A minibinder against a Nitrospirota protein-tyrosine-phosphatase

The target was a protein-tyrosine-phosphatase from Nitrospirota, possibly a single domain of it, and the starting design was a helical minibinder of 63 residues. All structures were computed, and every change in binding reflects a prediction model's assessment of the interface rather than a measurement.

Target sequence: MAQPSVRSILFVCTGNIFRSLAAEYALKQYREPSGLYRVGSAGIEAKPQSIHPIVRARLVERGADPAGHLQRKLTQALLDEADCVVAMGRDHQEAVQRLFGRSIPLFNQLCCARDEPILDLHEAIPTWEQDVELAQAYVVSVVDHICDAIPHFAARLSYLL

Starting design: MTDEELDEVAEALFENYKQIDSLTPEQHFEKVAATMKDQGYSDEDIQDVYRIFMEKYDEKKRN

The binder rested its first two helices mainly against target loops. On helix 1, Glu8, Val9 and Ala12 gathered around target Pro48, Asn16 hydrogen-bonded to the backbone of target Ile51, and Gln19 met target Arg56. On helix 2, Lys31 formed a salt bridge with target Asp65, Val32 and Thr35 met target Gly68, and Gln39 reached target Leu70 and Arg72. In the binder's loops, Ile20 touched target Arg56 and Ala67, and Tyr41 leaned on target Leu70.

Each step mutated the baseline, meaning the best design up to that point, and was compared with it. Residues belong to the binder unless marked as the target's.

1. This step combined lysine in place of Glu8, arginine in place of Lys31 and methionine in place of Gln39. Glu8 had touched target Pro48, Lys31 had paired with target Asp65, and Gln39 had contacted target Leu70 and Arg72. The predicted effect was strongly negative, and the baseline stayed. No reliable binding arrangement emerged. Methionine cannot make glutamine's hydrogen bond to the target Leu70 backbone, but the loss could not be assigned to one mutation.

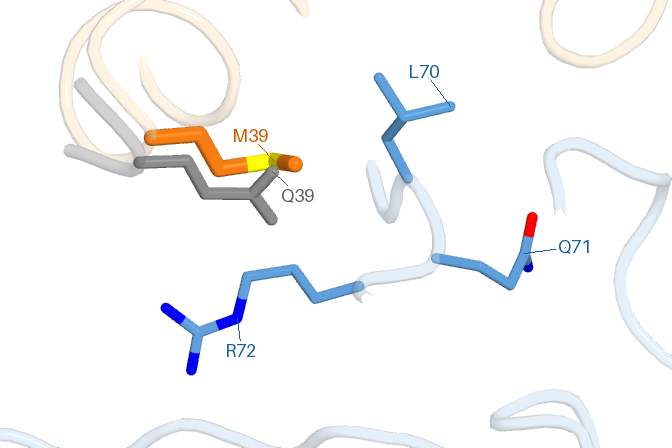
Methionine (orange) in place of Gln39 (gray), with target Leu70, Gln71 and Arg72 (blue). Throughout, dashed lines are the polar contacts of just the one model drawn; the text counts only contacts that most of the models share.

2. Serine went in place of Thr35, which had hydrogen-bonded from helix 2 to the backbone of target Gly68. The mutation was predicted to weaken binding and was dropped. Serine kept the bond, so the contacts did not explain the loss. Threonine's methyl group may have helped hold the hydroxyl in position.

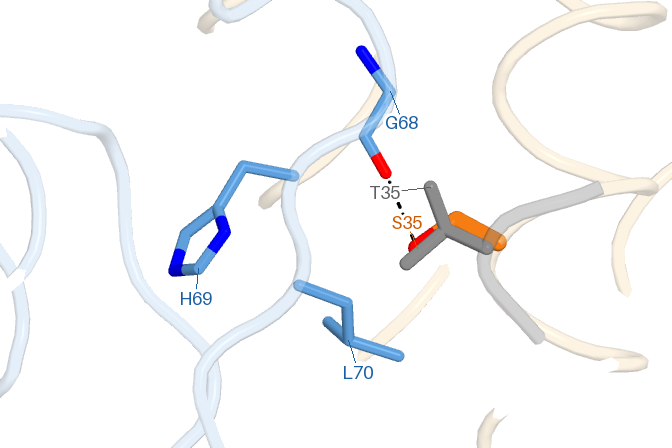
Serine in place of Thr35, with target Gly68, His69 and Leu70.

3. Asparagine was tried in place of Ala12, which had sat on helix 1 against target Pro48 and Gln49. This was computed to be unfavorable, and alanine stayed. Asn12 touched target Pro48 and Leu70 and hydrogen-bonded to target Gln71, but Val9, Asn16 and Gln19 lost some packing. The larger side chain probably disturbed the seating of the helix.

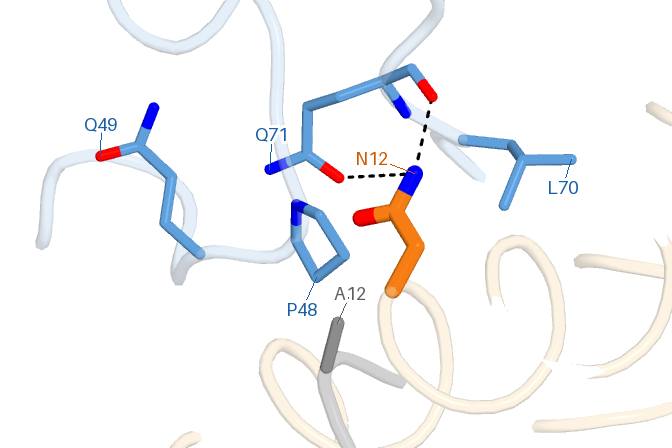
Asparagine in place of Ala12, with target Pro48, Gln49, Leu70 and Gln71.

4. Histidine in place of Tyr17 altered a helix 1 position with no consistent target contact. It was predicted to strengthen binding and entered the baseline. His17 made no lasting contact either, but Gln19 gained packing on target Pro53 and a hydrogen bond to the target Ile51 backbone, while His28 bonded to the target Ala67 backbone. The benefit was presumably indirect, perhaps a shift in how the helices sat.

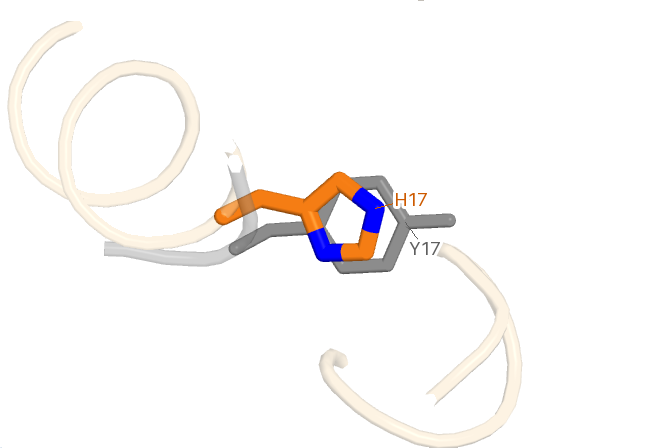
Histidine in place of Tyr17, with no target residue near enough to draw.

5. Tryptophan went in place of Glu8, whose partner had been target Pro48. The predicted effect was positive, and the mutation was carried forward. From helix 1, Trp8 spread across target Ala46, Lys47 and Pro48 on one loop and target Gln71, Arg72 and Lys73 on another. Glu11 and Glu15 also joined the interface. The broad indole ring likely suited the proline and the hydrocarbon stretches of the long polar side chains nearby.

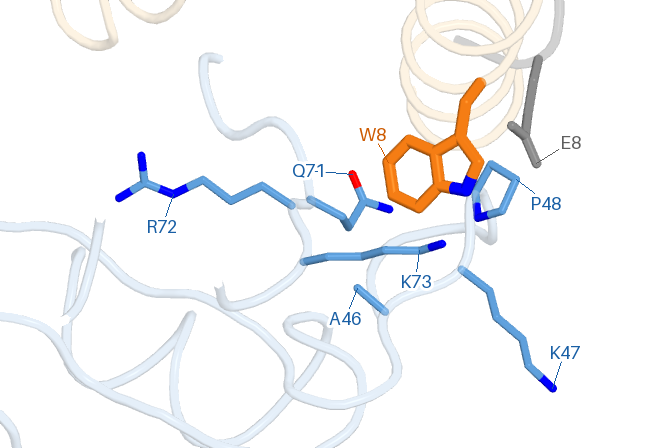
Tryptophan in place of Glu8, with target Ala46, Lys47, Pro48, Gln71, Arg72 and Lys73.

6. On helix 3, tyrosine was put in place of Lys60, which had no regular partner on the target. The mutation was predicted to be neutral and was not kept. Tyr60 also stayed out of the interface, which probably explained the indifference, although Gln19 picked up packing on target Ser50.

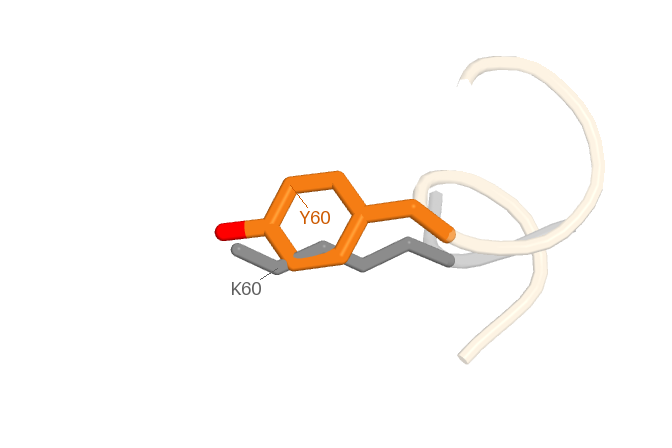
Tyrosine in place of Lys60, with no target residue within drawing range.

7. Arginine was tried in place of Lys31, which in this baseline rested on target Ala67. Predicted binding was essentially unchanged, so lysine remained. Arg31 lay against the same alanine, suggesting that either long, positively charged side chain could serve at this helix 2 position.

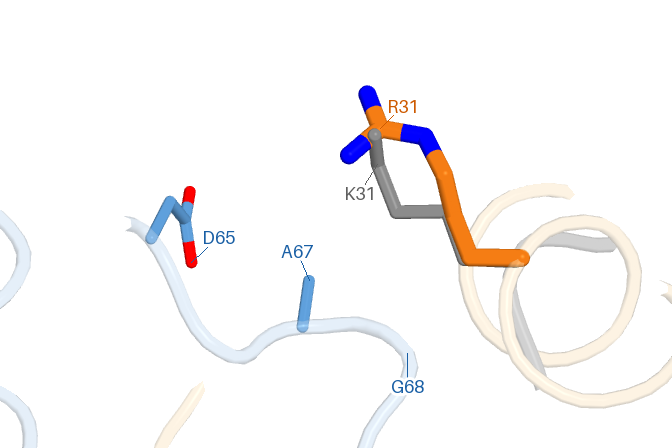
Arginine in place of Lys31, with target Asp65, Ala67 and Gly68.

8. Tryptophan went in place of Ala12, which had touched target Pro48. This was predicted to be strongly deleterious and was discarded. Trp12 reached target Pro48, Gln49, His69, Leu70 and Gln71, but Asn16 lost a hydrogen bond to the target His69 backbone, and Trp8 and Glu15 lost some packing. As with asparagine, extra bulk seemed to unsettle a close fit, even though the new residue touched more of the target.

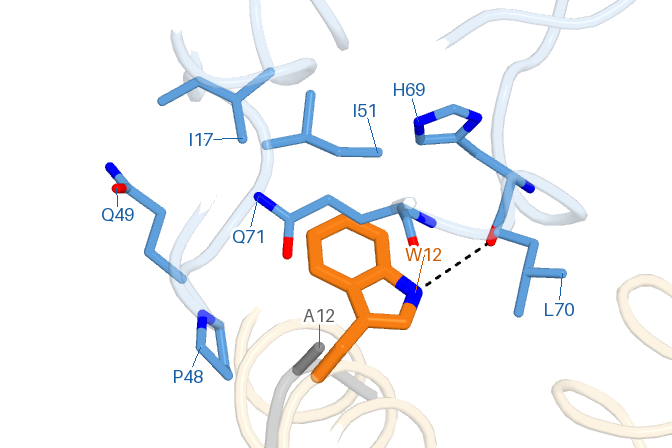
Tryptophan in place of Ala12, with target residues including Pro48, Gln49, His69, Leu70 and Gln71.

9. Lysine in place of Leu6, glutamate in place of Trp8 and alanine in place of Glu30 came together. Of the old residues, only Trp8 had steadily engaged the target, spanning two loops. The combination was computed to be unfavorable, and the baseline held. Glu8 only grazed target Pro48, while Lys6 and Ala30 remained outside the interface. Losing the indole was the likeliest cause, though this step did not isolate it.

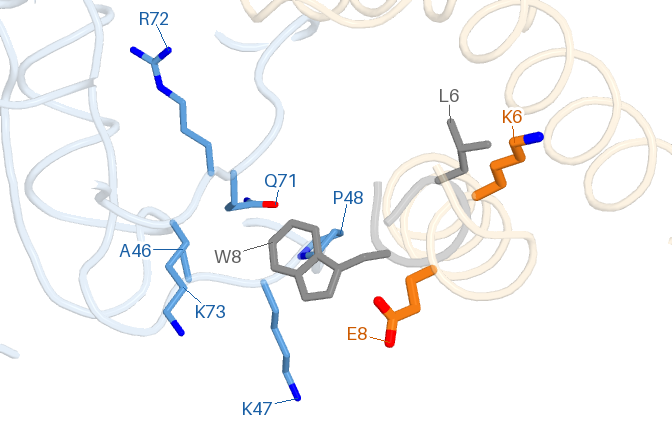
Glutamate in place of Trp8 and lysine in place of Leu6, with target Ala46 to Pro48 and Gln71 to Lys73.

10. Glutamate was put in place of Gln39, which had lain against target Arg72. The mutation was predicted to weaken binding and was left behind. Glu39 formed salt bridges with target Lys28 and Arg72 but also came close to target Glu24. Repulsion between the acids, together with the cost of stripping water from a charge, may have outweighed those pairings.

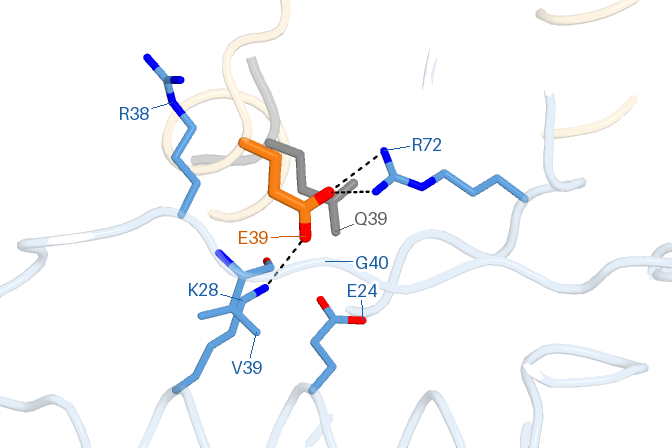
Glutamate in place of Gln39, with the old binder overlaid on the new pose near target Glu24, Lys28, Arg38 and Arg72.

11. This step brought threonine in place of Glu15, tryptophan in place of His28 and aspartate in place of Gln39. Glu15 had touched target Gln49 and Ser50, His28 had bonded to the target Ala67 backbone, and Gln39 had met target Arg72. The predicted effect was strongly negative, and none was retained. Thr15 touched only target Gln49, and Trp28 preserved the backbone bond. Asp39 paired with target Lys28 but sat near target Glu24, so repulsion plausibly contributed again, although the mutations could not be separated.

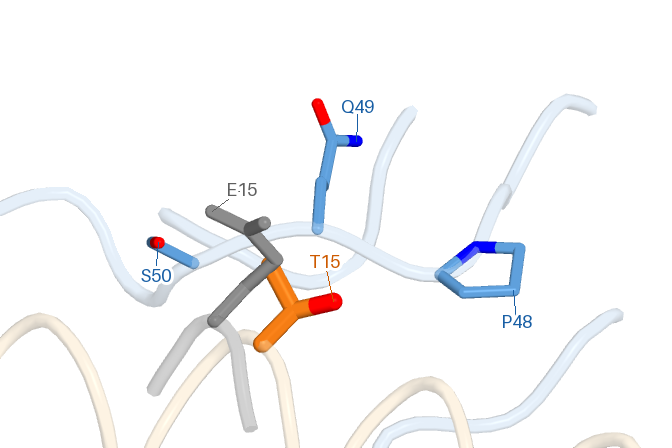
Threonine in place of Glu15, with target Pro48, Gln49 and Ser50.

12. Threonine in place of Val9 was combined with isoleucine in place of Leu13 and tyrosine in place of Lys60. Val9 had packed against target Leu70, Leu13 had brushed it, and Lys60 had no partner. The set was predicted to be beneficial and became the baseline. Thr9 and Ile13 touched target Leu70 only lightly, and Tyr60 stayed clear. Elsewhere, some contacts lapsed, but Ala12 reached target Gln71, and Gln39 gained packing on target Arg38 and a hydrogen bond to the target Val39 backbone. Since Tyr60 alone had been neutral, the helix 1 mutations may have adjusted the fit, but neither could be credited individually.

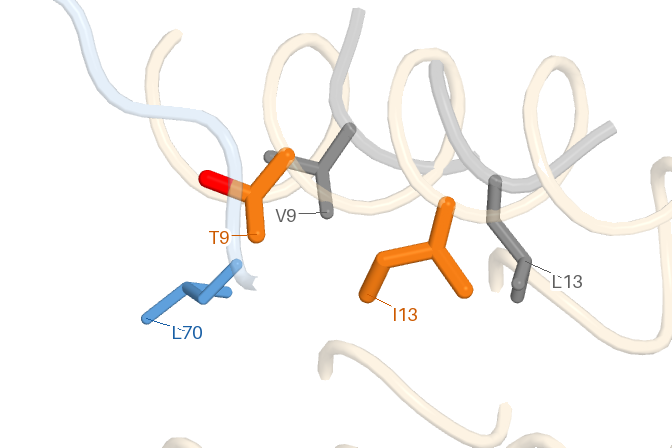
Threonine in place of Val9 and isoleucine in place of Leu13, with target Leu70.

13. Glutamate in place of Trp8 was now tried alone, removing the ring that had covered target Ala46 to Pro48, Gln71 and Arg72. It was predicted to be deleterious, so tryptophan stayed. Glu8 scarcely reached target Pro48, and Glu11, Ala12 and Glu15 lost contacts too. This supported the inference that the indole anchored this end of helix 1.

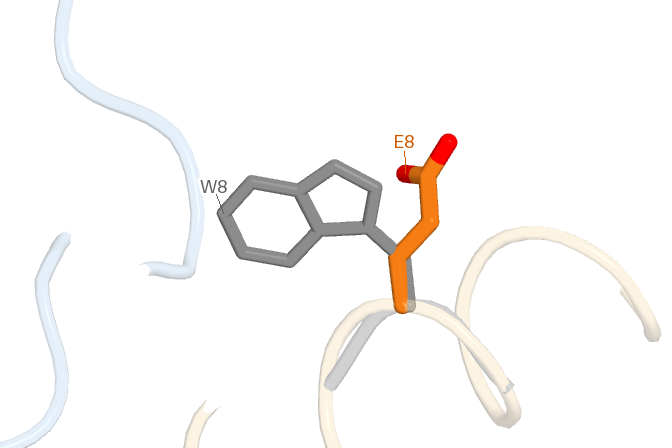
Glutamate in place of Trp8, with the old binder overlaid on the new pose and no target residue close enough to draw.

14. Glutamine went in place of Ala12, which had nestled against target Pro48 and Gln71. The result was computed to be unfavorable, and alanine was retained. Gln12 kept both contacts and added a hydrogen bond to the target Gln71 backbone, while Gln39 lost its packing on target Arg38. Limited room again seemed the best explanation, with a new bond failing to pay for a larger side chain.

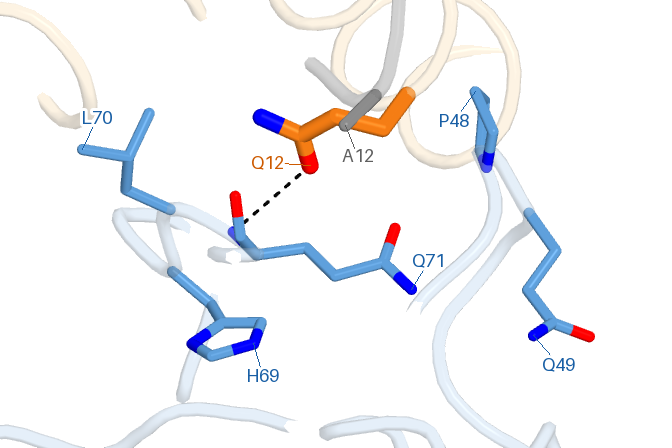
Glutamine in place of Ala12, with target Pro48, Gln49, His69, Leu70 and Gln71.

15. Methionine was tried in place of Ile13, which had skimmed target Leu70. Its predicted effect was negative, leaving the baseline unchanged. Met13 made similarly faint contact. Asn16 regained hydrogen bonds to target His69 and Gln71, but the contacts that Ala12 and Gln39 had acquired in step 12 disappeared. The branched, less flexible isoleucine may have supported that arrangement better.

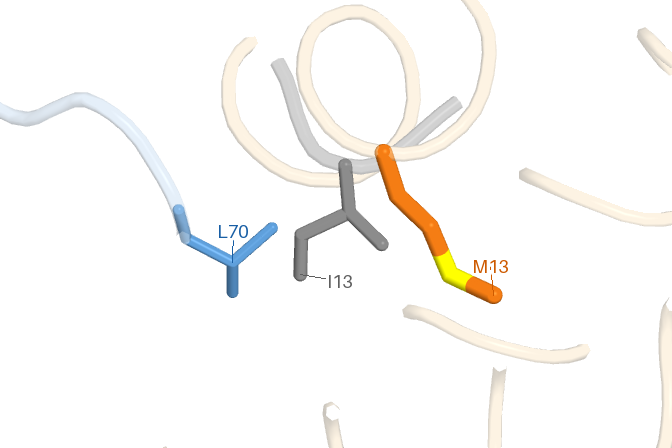
Methionine in place of Ile13, with target Leu70.

16. Tryptophan was put in place of Thr9, another light contact with target Leu70. It was predicted to weaken binding greatly and was rejected. Both Trp9 and Ile13 now packed against that leucine, but Ala12 parted from target Gln71, and Gln39 lost its packing on target Arg38 and its bond to target Val39. The large ring probably acted as a wedge, improving local packing at the expense of the wider fit.

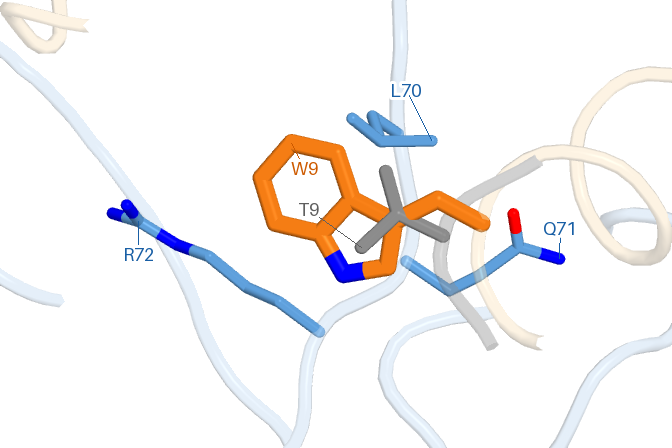
Tryptophan in place of Thr9, with target Leu70, Gln71 and Arg72.

17. Histidine in place of Trp8 came with valine in place of Ile20 and arginine in place of Met36. Trp8 had bridged two target loops, Ile20 had grazed target Ala67, and Met36 on helix 2 had covered target Leu70. Together they were computed to be highly unfavorable and were dropped. His8 engaged only target Pro48, through packing and a backbone hydrogen bond. Val20 met target Arg56, while Arg36 kept target Leu70 and bonded to the target Gln71 backbone. Either the smaller ring or a charge beside the leucine could have hurt, but no mutation was isolated.

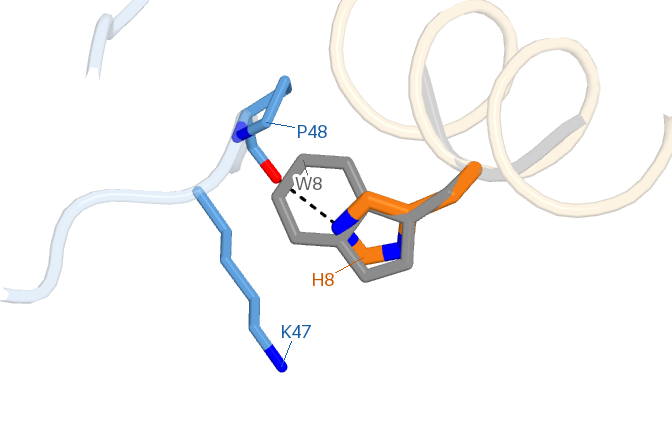
Histidine in place of Trp8, with the old binder overlaid on the new pose near target Lys47 and Pro48.

18. Tyrosine went in place of Val32, which had rested on target Gly68 from helix 2. The mutation was predicted to be strongly deleterious, and valine stayed. Tyr32 touched target Gly68 and His69, but packing was lost between Ala12 and target Gln71, Asn16 and target Ile51, and Gln39 and target Arg38. Glycine lets a helix approach closely, and the aromatic ring likely obstructed that approach.

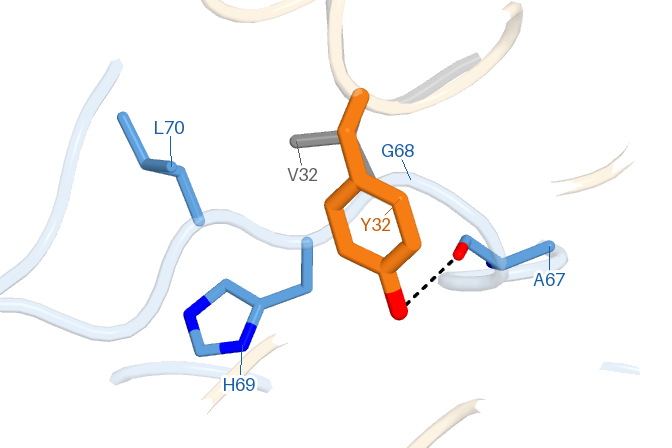
Tyrosine in place of Val32, with target Ala67, Gly68, His69 and Leu70.

19. Arginine in place of Lys31 was tried on the newer baseline, where lysine still lay against target Ala67. The predicted effect was neutral, and the mutation was not adopted. Arg31 made only glancing contact with target Asp65, Ala67 and Gly68, consistent with a peripheral position that accepted either basic residue.

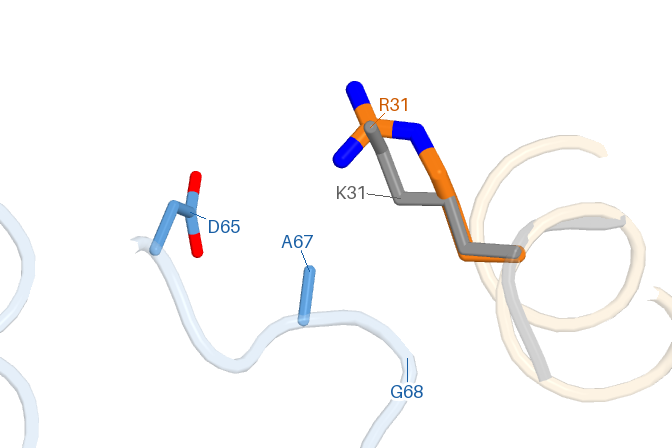
Arginine in place of Lys31, beside target Asp65, Ala67 and Gly68.

The best design overall came from step 12. It carried tryptophan in place of Glu8, threonine in place of Val9, isoleucine in place of Leu13, histidine in place of Tyr17 and tyrosine in place of Lys60. Its interface was modelled with confidence, and its predicted binding was far better than that of the starting design.

Final design: MTDEELDWTAEAIFENHKQIDSLTPEQHFEKVAATMKDQGYSDEDIQDVYRIFMEKYDEYKRN

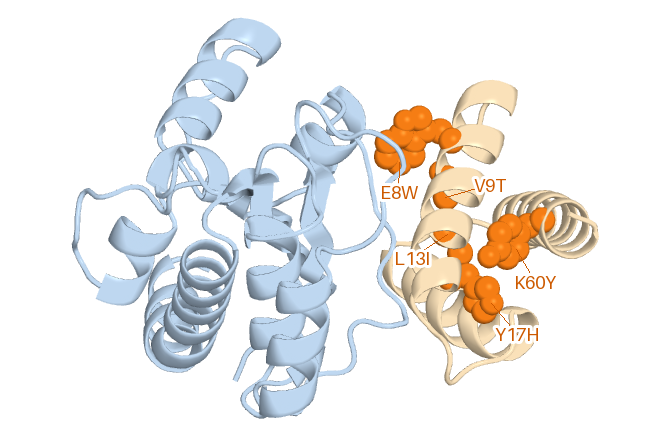
The whole final complex, with the target in pale blue, the binder in pale orange and side chains that differ from the start as orange spheres.

Against this target, the predictions favored two helices lying close to the loops around target Pro48 and Leu70. On helix 1, they favored a broad aromatic at position 8, where tryptophan spanned both loops, with a compact residue at 9, alanine at 12 and isoleucine over methionine at 13. Histidine was preferred to tyrosine at 17, apparently indirectly. On helix 2, they favored compact valine at 32, threonine over serine at 35 and uncharged glutamine at 39, while lysine and arginine served equally at 31. The best model also used Asn16 and His28 for hydrogen bonds to the target backbone, Gln19 for one to target Ser50, and Met36 and Tyr41 to cover target Leu70, although none of these was varied alone.

The predictions argued against large rings at binder positions 9, 12 and 32, even medium-sized amides at 12, and an acid at 39 near target Glu24. An added hydrogen bond, salt bridge or patch of packing was often computed to be a poor trade when contacts elsewhere were lost with it.